A tryptophan on a helix is the most distinctive residue of this site, where it lies among hydrophobic side chains, cysteines and several acidic residues. The target is a TrbM/KikA/MpfK family conjugal transfer protein from Pseudomonas, and the binder is a helical minibinder of 93 residues.

Target sequence: MKFNRVIAGAMLAGLFALPMPSWADDPCEVTLCMWGAFNGVRPSECSSSYKKYFSIIKKKRGKIRWDQTADAREQYLSKCPTAEKDPINKIQSKFGKALG

Starting binder sequence: DDEEIEEMIAILKQAIKIVESLIKEVKKKGDDEKHKKIIEALKGLKVFLRFDLKLNKAMKKAGKKEKKKLKRLAKLAEKLIGEQIEKLAKMMS

Predicted starting complex, target first:
Amino acid sequence: MKFNRVIAGAMLAGLFALPMPSWADDPCEVTLCMWGAFNGVRPSECSSSYKKYFSIIKKKRGKIRWDQTADAREQYLSKCPTAEKDPINKIQSKFGKALG
Amino acid sequence: DDEEIEEMIAILKQAIKIVESLIKEVKKKGDDEKHKKIIEALKGLKVFLRFDLKLNKAMKKAGKKEKKKLKRLAKLAEKLIGEQIEKLAKMMS
């Protein structure tokens, strides 16, 4: 038996289920998703938001400046007017100086 | 529409009150590690509920373009609320 019908169907369904690419540019979506990650809930809809958050990196002379990186990440999340400060602080405590 | 938004606001306000009551009841039962983890998960859920409440309140004032974005964010918040409730159900079973 070839893998062809069952595996091909799953591959096609996966391709059609690909998320639209631009929603991860919203600070509110990223904050909501990162709060989910803090709580151990990680729906697939949040994958692009995780990528956006962790892509915020400040470098100097090729080295990551972790304090500046954490500050930039906090500033980005704080652009969301519906986000609360204490959840943002908790997100930053866990993820602000991490790569993933 | 606006009627659905108002209904959701009322539901979210009541859900927050219920979560606050659950936190109090769990605190009464003890302060061991399991009770502390349940309280933290309930506090996390309350943040999600307040986030969704603020999104729905913003939808009432929003124009058509912004309302569409806020609805998408609210749907994401509601999915996360559902997953957190499922997590709590497992922790409390």

None of these binders has been made or assayed; all structures and binding effects are computed. Each round changes the best design so far, called the reference, and is compared with it.

## Round 1: F51M

The F51M variant is predicted to be less able to bind the target. A flexible thioether replaces an aromatic ring on binder helix 2, but neither design can be placed reliably on the target, so contacts offer no explanation. The starting design remains the reference.

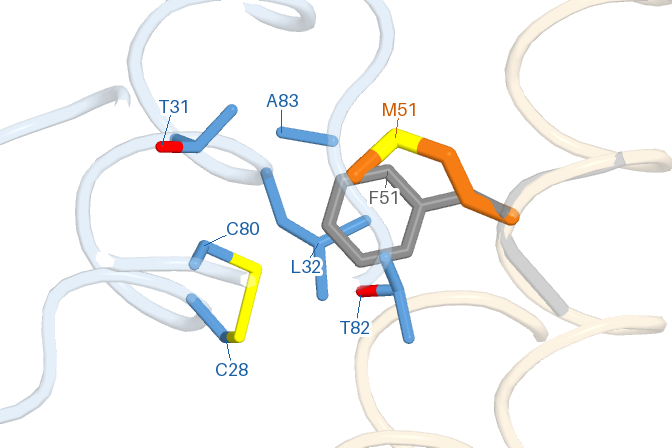
F51M near target Cys28, Thr31, Leu32, Cys80, Thr82 and Ala83, with the old side chain gray, the new one orange and target residues blue. Dashes in these pictures mark polar contacts in a single prediction; only those that persist from model to model count as bonds in the text.

## Round 2: K54N/A77V

In the K54N/A77V variant, modelled binding is weaker than in the reference. Binder helix 2 loses a positive charge and helix 3 gains a branched side chain. The pose stays uncertain, and both changes are dropped.

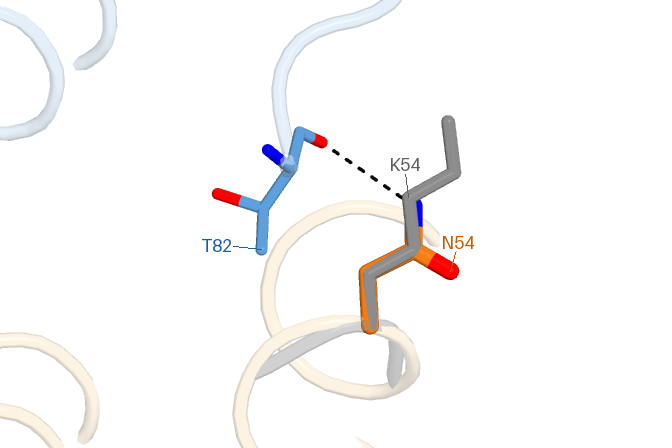
K54N beside target Thr82, with the two designs superimposed.

## Round 3: F51Y/L55V

For F51Y/L55V, binding is expected to deteriorate. The changes add a hydroxyl to the ring and shorten a nearby side chain on binder helix 2. Without a dependable pose the cause is unclear, and neither is kept.

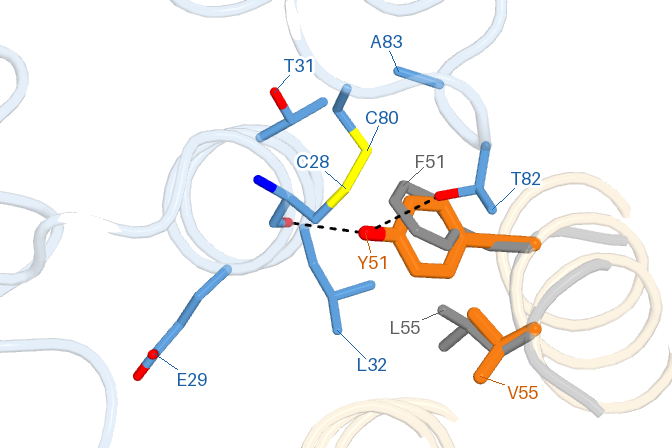
F51Y/L55V near target Cys28, Thr31, Leu32, Cys80 and Thr82.

## Round 4: Q84N

Following Q84N, the binder is predicted to bind more weakly. The side chain, on binder helix 3, keeps its amide but loses reach. No reliable contacts are available for either design, and Gln84 stays.

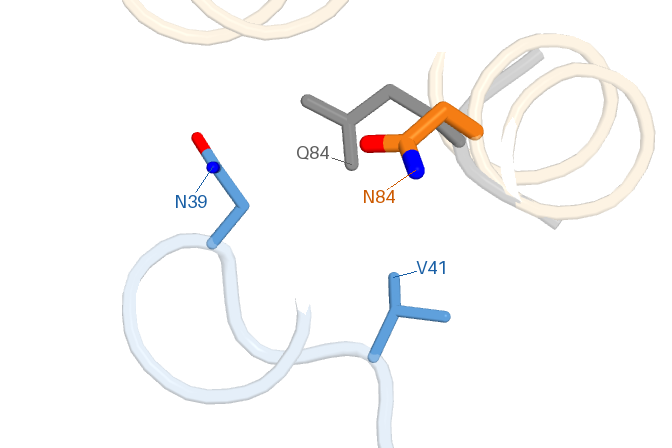
Q84N near target Asn39 and Val41.

## Round 5: Q14R/L88V

Computed affinity increases following Q14R/L88V. The binder now adopts a credible pose, although neither Arg14 on its first helix nor Val88 on its third touches the target consistently. The effect is presumably indirect and cannot be assigned to either change. This variant becomes the reference.

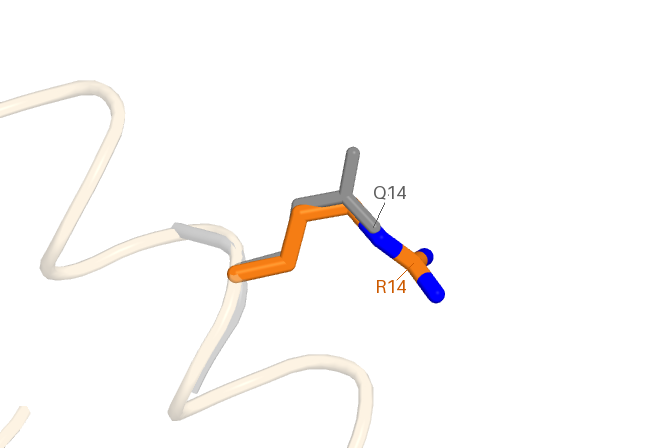
Q14R, with no target residue near enough to show.

## Round 6: F51I/K87T

The predicted effect of F51I/K87T is a large decrease in binding. In the reference, binder Phe51 rests against a patch formed by target Cys28, Thr31 and Leu32 on a helix and Cys80, Thr82 and Ala83 on a loop. Binder Lys87 hydrogen-bonds to the backbone of target Asn39. The variant has no reliable pose and is discarded. Isoleucine may cover the patch less well than a broad ring, though K87T could also contribute.

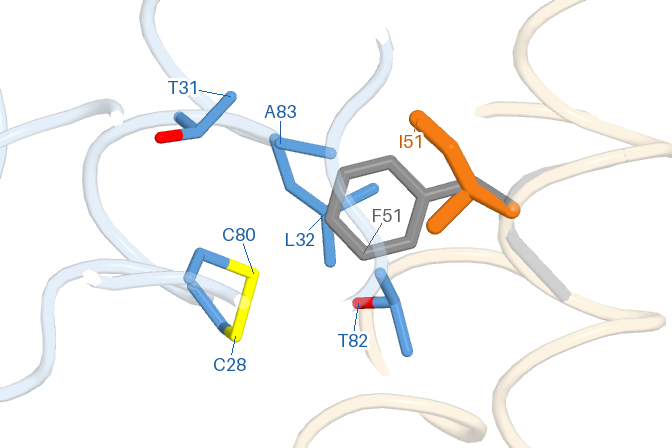
F51I overlaid on the reference pose, near target Cys28, Leu32, Cys80 and Ala83.

## Round 7: K54L/K79A

K54L/K79A is expected to leave the binder less able to engage the target. Beforehand, binder Lys54 lies against target Thr82, while Lys79 contacts target Pro43 and forms a salt bridge with Glu45. Afterwards the pose is uncertain. Losing the charge pair is one plausible cause, and both lysines are retained.

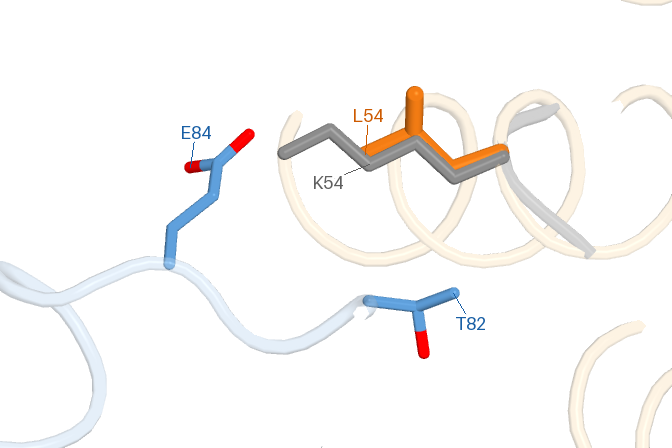
K54L overlaid on the reference pose, near target Thr82 and Glu84.

## Round 8: I18T/I85T

In the I18T/I85T variant, modelled binding is stronger than in the reference. These positions, on binder helices 1 and 3, make no lasting target contact as either isoleucine or threonine. Elsewhere, binder Lys69 gains a salt bridge with target Asp26, perhaps through a small adjustment of the helices. Both changes are carried forward.

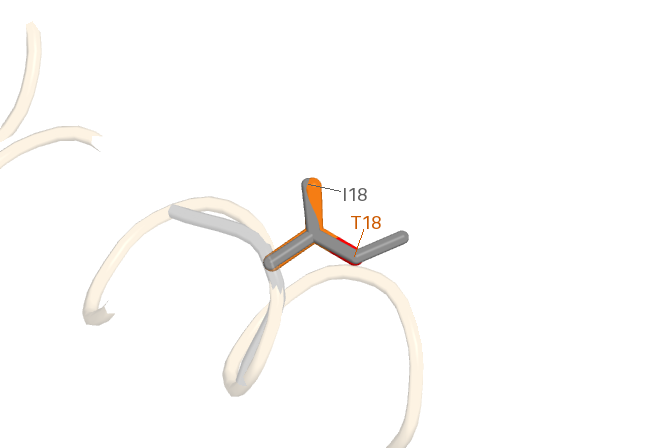
I18T, with no target residue close enough to draw.

## Round 9: L73V/A77M

For L73V/A77M, predicted binding deteriorates. On binder helix 3, Val73 keeps the leucine's contacts with target Cys28 and Glu29 but loses Asp26, and Met77 touches target Leu32 as alanine does. The pose shifts: binder Arg72 gains a salt bridge with target Glu29, while Phe51, Lys79 and Gln84 lose, respectively, packing against target Cys28, packing against Glu45 and a hydrogen bond to Asn39. The altered sizes may seat the helix less well, and the reference stands.

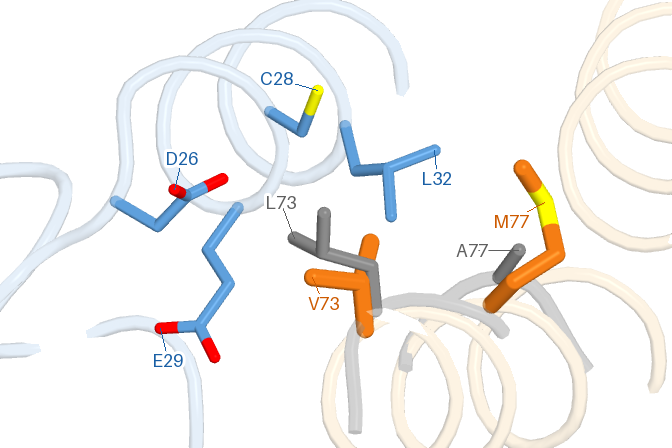
L73V/A77M in superimposed designs, near target Asp26, Cys28, Glu29 and Leu32.

## Round 10: E83D/K87E

Following E83D/K87E, the binder is predicted to bind about as strongly as before. The shorter binder Asp83 still reaches target Val41 but not Pro43, and Glu87 lacks the lysine's hydrogen bond to the target's Asn39 backbone. Binder Gln84 also loses its bond to Asn39, and Lys79 its packing against target Glu45. These contacts appear dispensable here, but with no gain the variant is not adopted.

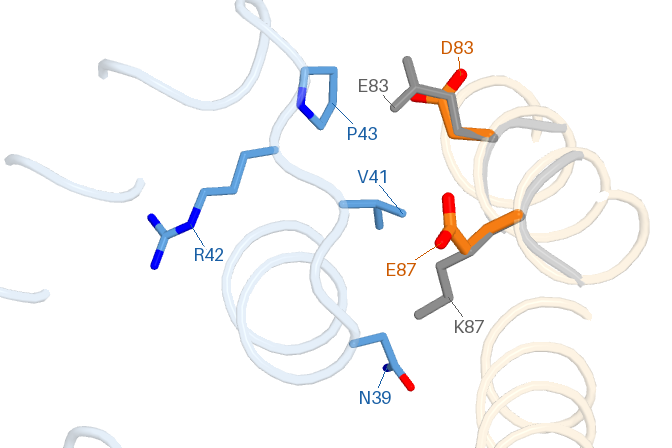
E83D/K87E near target Asn39, Val41, Arg42 and Pro43.

## Round 11: F51S/L55K

Computed affinity decreases sharply following F51S/L55K. Binder Phe51 spans the target patch around Leu32 and Cys80, whereas Leu55 only grazes target Thr82. The variant cannot be placed with confidence and is rejected. A small polar serine probably leaves the patch uncovered, although the added lysine is not examined separately.

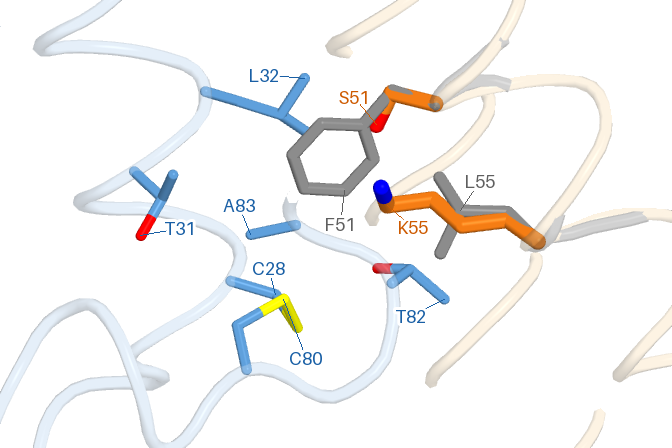
F51S/L55K overlaid on the reference pose, near target Cys28, Leu32, Cys80 and Thr82.

## Round 12: L73F

L73F gives a large predicted decrease in binding. Binder Phe73 meets the same target residues as leucine, namely Asp26, Cys28 and Glu29, but binder Phe51 loses contact with Cys28. The bulkier ring may crowd a surface that the two positions share. Leu73 stays.

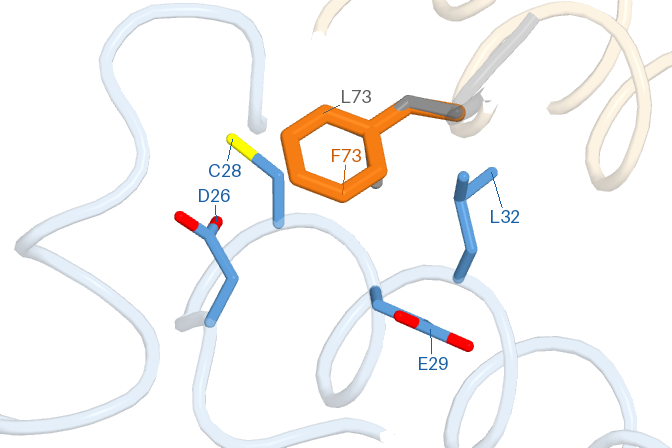
L73F in superimposed designs, near target Asp26, Cys28, Glu29 and Leu32.

## Round 13: K69R

The K69R variant is predicted to be better able to bind the target. Arginine on binder helix 3 preserves the salt bridge with target Asp26, and binder Leu55 settles against target Thr82. The guanidinium group may pair with the carboxylate more favorably than an amine does. K69R joins the reference.

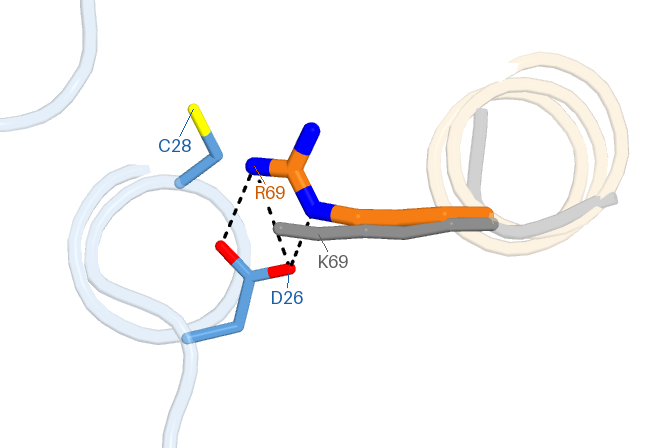
K69R near target Asp26 and Cys28.

## Round 14: L22S

In the L22S variant, modelled binding is far stronger than in the reference. Neither side chain at this position on binder helix 1 holds a target contact, and binder Leu55 loses its packing against target Thr82. The contacts do not explain the gain. The change is carried forward.

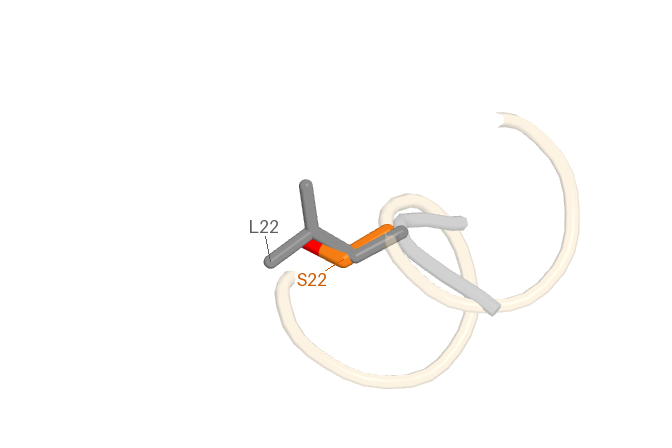
L22S, with no target residue within drawing range.

## Round 15: R50K/L76F

For R50K/L76F, binding is expected to deteriorate greatly. Binder Lys50 keeps the salt bridge with target Glu84 but lacks arginine's packing there. Binder Phe76 retains target Glu29 while trading Leu32 for Cys33 and Glu45. Binder Phe48 also loses target Val41, and binder Gln84 its hydrogen bond to Asn39. New contacts from binder Lys54 and Leu55, to target Glu84 and Thr82, apparently fail to offset the disturbed packing. Neither change is kept.

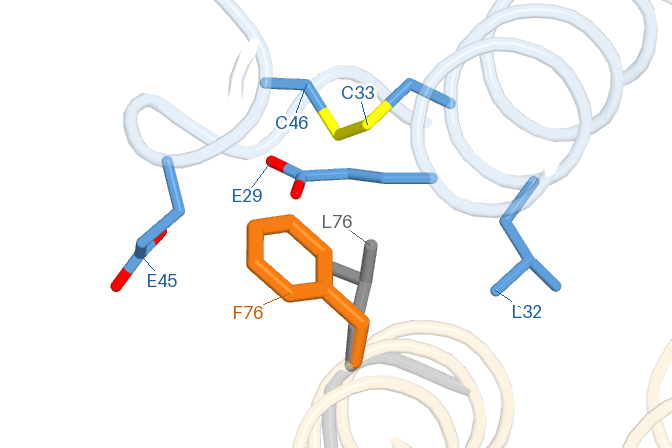
L76F in superimposed designs, near target Glu29, Leu32, Cys33 and Glu45.

## Round 16: V47I/F51N

Following V47I/F51N, the binder is predicted to bind far more weakly. Binder Ile47 touches target Trp35 and Pro87 just as valine does, but Asn51 retains only Leu32 from the ring's patch. Binder Phe48, Arg50 and Lys79 lose packing against target Leu32, Glu84 and Glu45, respectively. This suggests that a small amide suits the largely nonpolar patch poorly, without excluding a cost from V47I. The reference is unchanged.

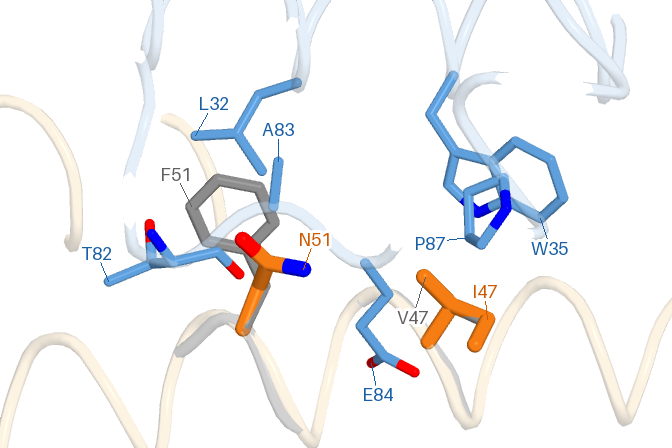
V47I/F51N in superimposed designs, near target Leu32, Trp35, Glu84 and Pro87.

## Round 17: L80R

Computed affinity decreases following L80R. Leu80 on binder helix 3 lies against target Leu32 and Pro43, whereas arginine forms a salt bridge with Glu45 instead. Binder Phe48, Leu76 and Lys79 lose target Val41, Leu32 and Pro43, respectively, though Leu55 regains Thr82. The new charge pair seems not to repay the lost hydrophobic packing, and leucine is retained.

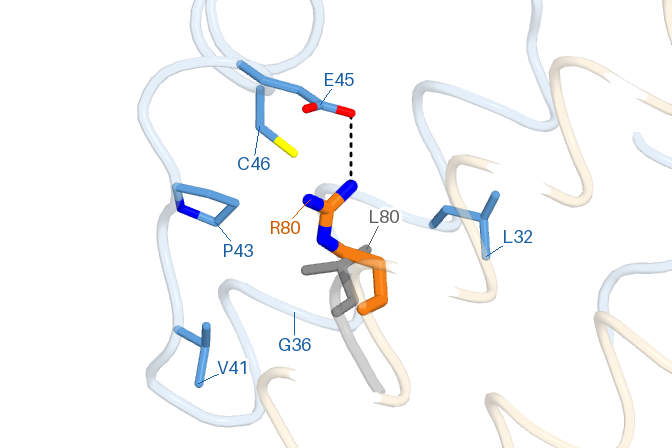
L80R near target Leu32, Val41, Pro43 and Glu45.

## Round 18: F51V/L73M

The prediction for F51V/L73M is a large decrease in binding. Binder Val51 merely brushes target Leu32, and Met73 keeps target Cys28 and Glu29 but loses Asp26. Binder Ala77 also leaves Leu32, while Lys54 gains a hydrogen bond to the backbone of target Thr82. Poorer coverage around Leu32 is a likely cause, to which either change may contribute. Both are dropped.

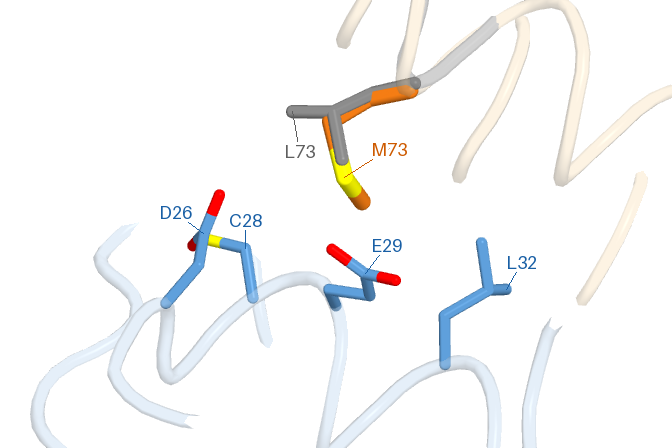
L73M in superimposed designs, near target Asp26, Cys28, Glu29 and Leu32.

## Final design

The best design overall comes from round 14 and carries Q14R/I18T/L22S/K69R/I85T/L88V. It is predicted to bind far better than the starting design, with a confidently modelled interface.

Final binder sequence: DDEEIEEMIAILKRAIKTVESSIKEVKKKGDDEKHKKIIEALKGLKVFLRFDLKLNKAMKKAGKKEKKRLKRLAKLAEKLIGEQTEKVAKMMS

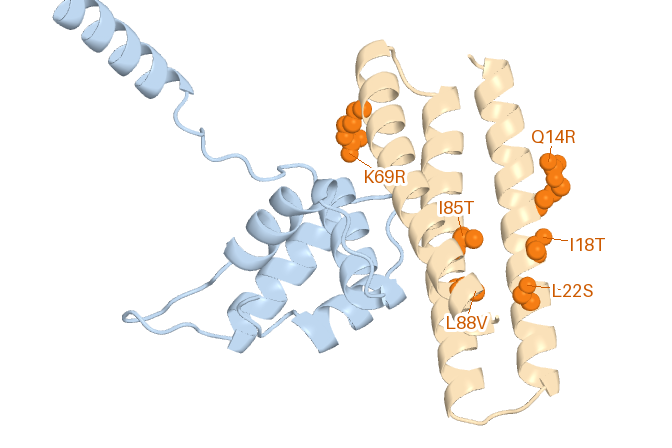
The final complex, with the target pale blue, the binder pale orange and side chains that differ from the start as orange spheres.

## What the predictions favor

Of the retained changes, only K69R makes a steady target contact, so positions away from the interface deserve attention. At the interface, the predictions favor a hydrophobic face on binder helices 2 and 3, with Phe48, Phe51, Leu76, Ala77 and Leu80 gathered around target Leu32, and Leu73 beside target Cys28. Target Trp35 is met by binder Val47 and Phe48 and by a hydrogen bond from the backbone of Gly44.

Around this face, basic side chains match the target's acids: binder Arg69 and Arg72 pair with Asp26, Arg50 with Glu84, and Lys79 with Glu45. Arginine is preferred to lysine at position 69. The hydrogen bonds from binder Gln84 and Lys87 to target Asn39 seem less important.

The predictions favor keeping phenylalanine at binder position 51 and leucine at 73, since every variant replacing either fares worse, although most carry a second change. They argue against an aromatic ring at 73, and possibly at 76, and against trading the hydrophobic packing of Leu80 for a salt bridge.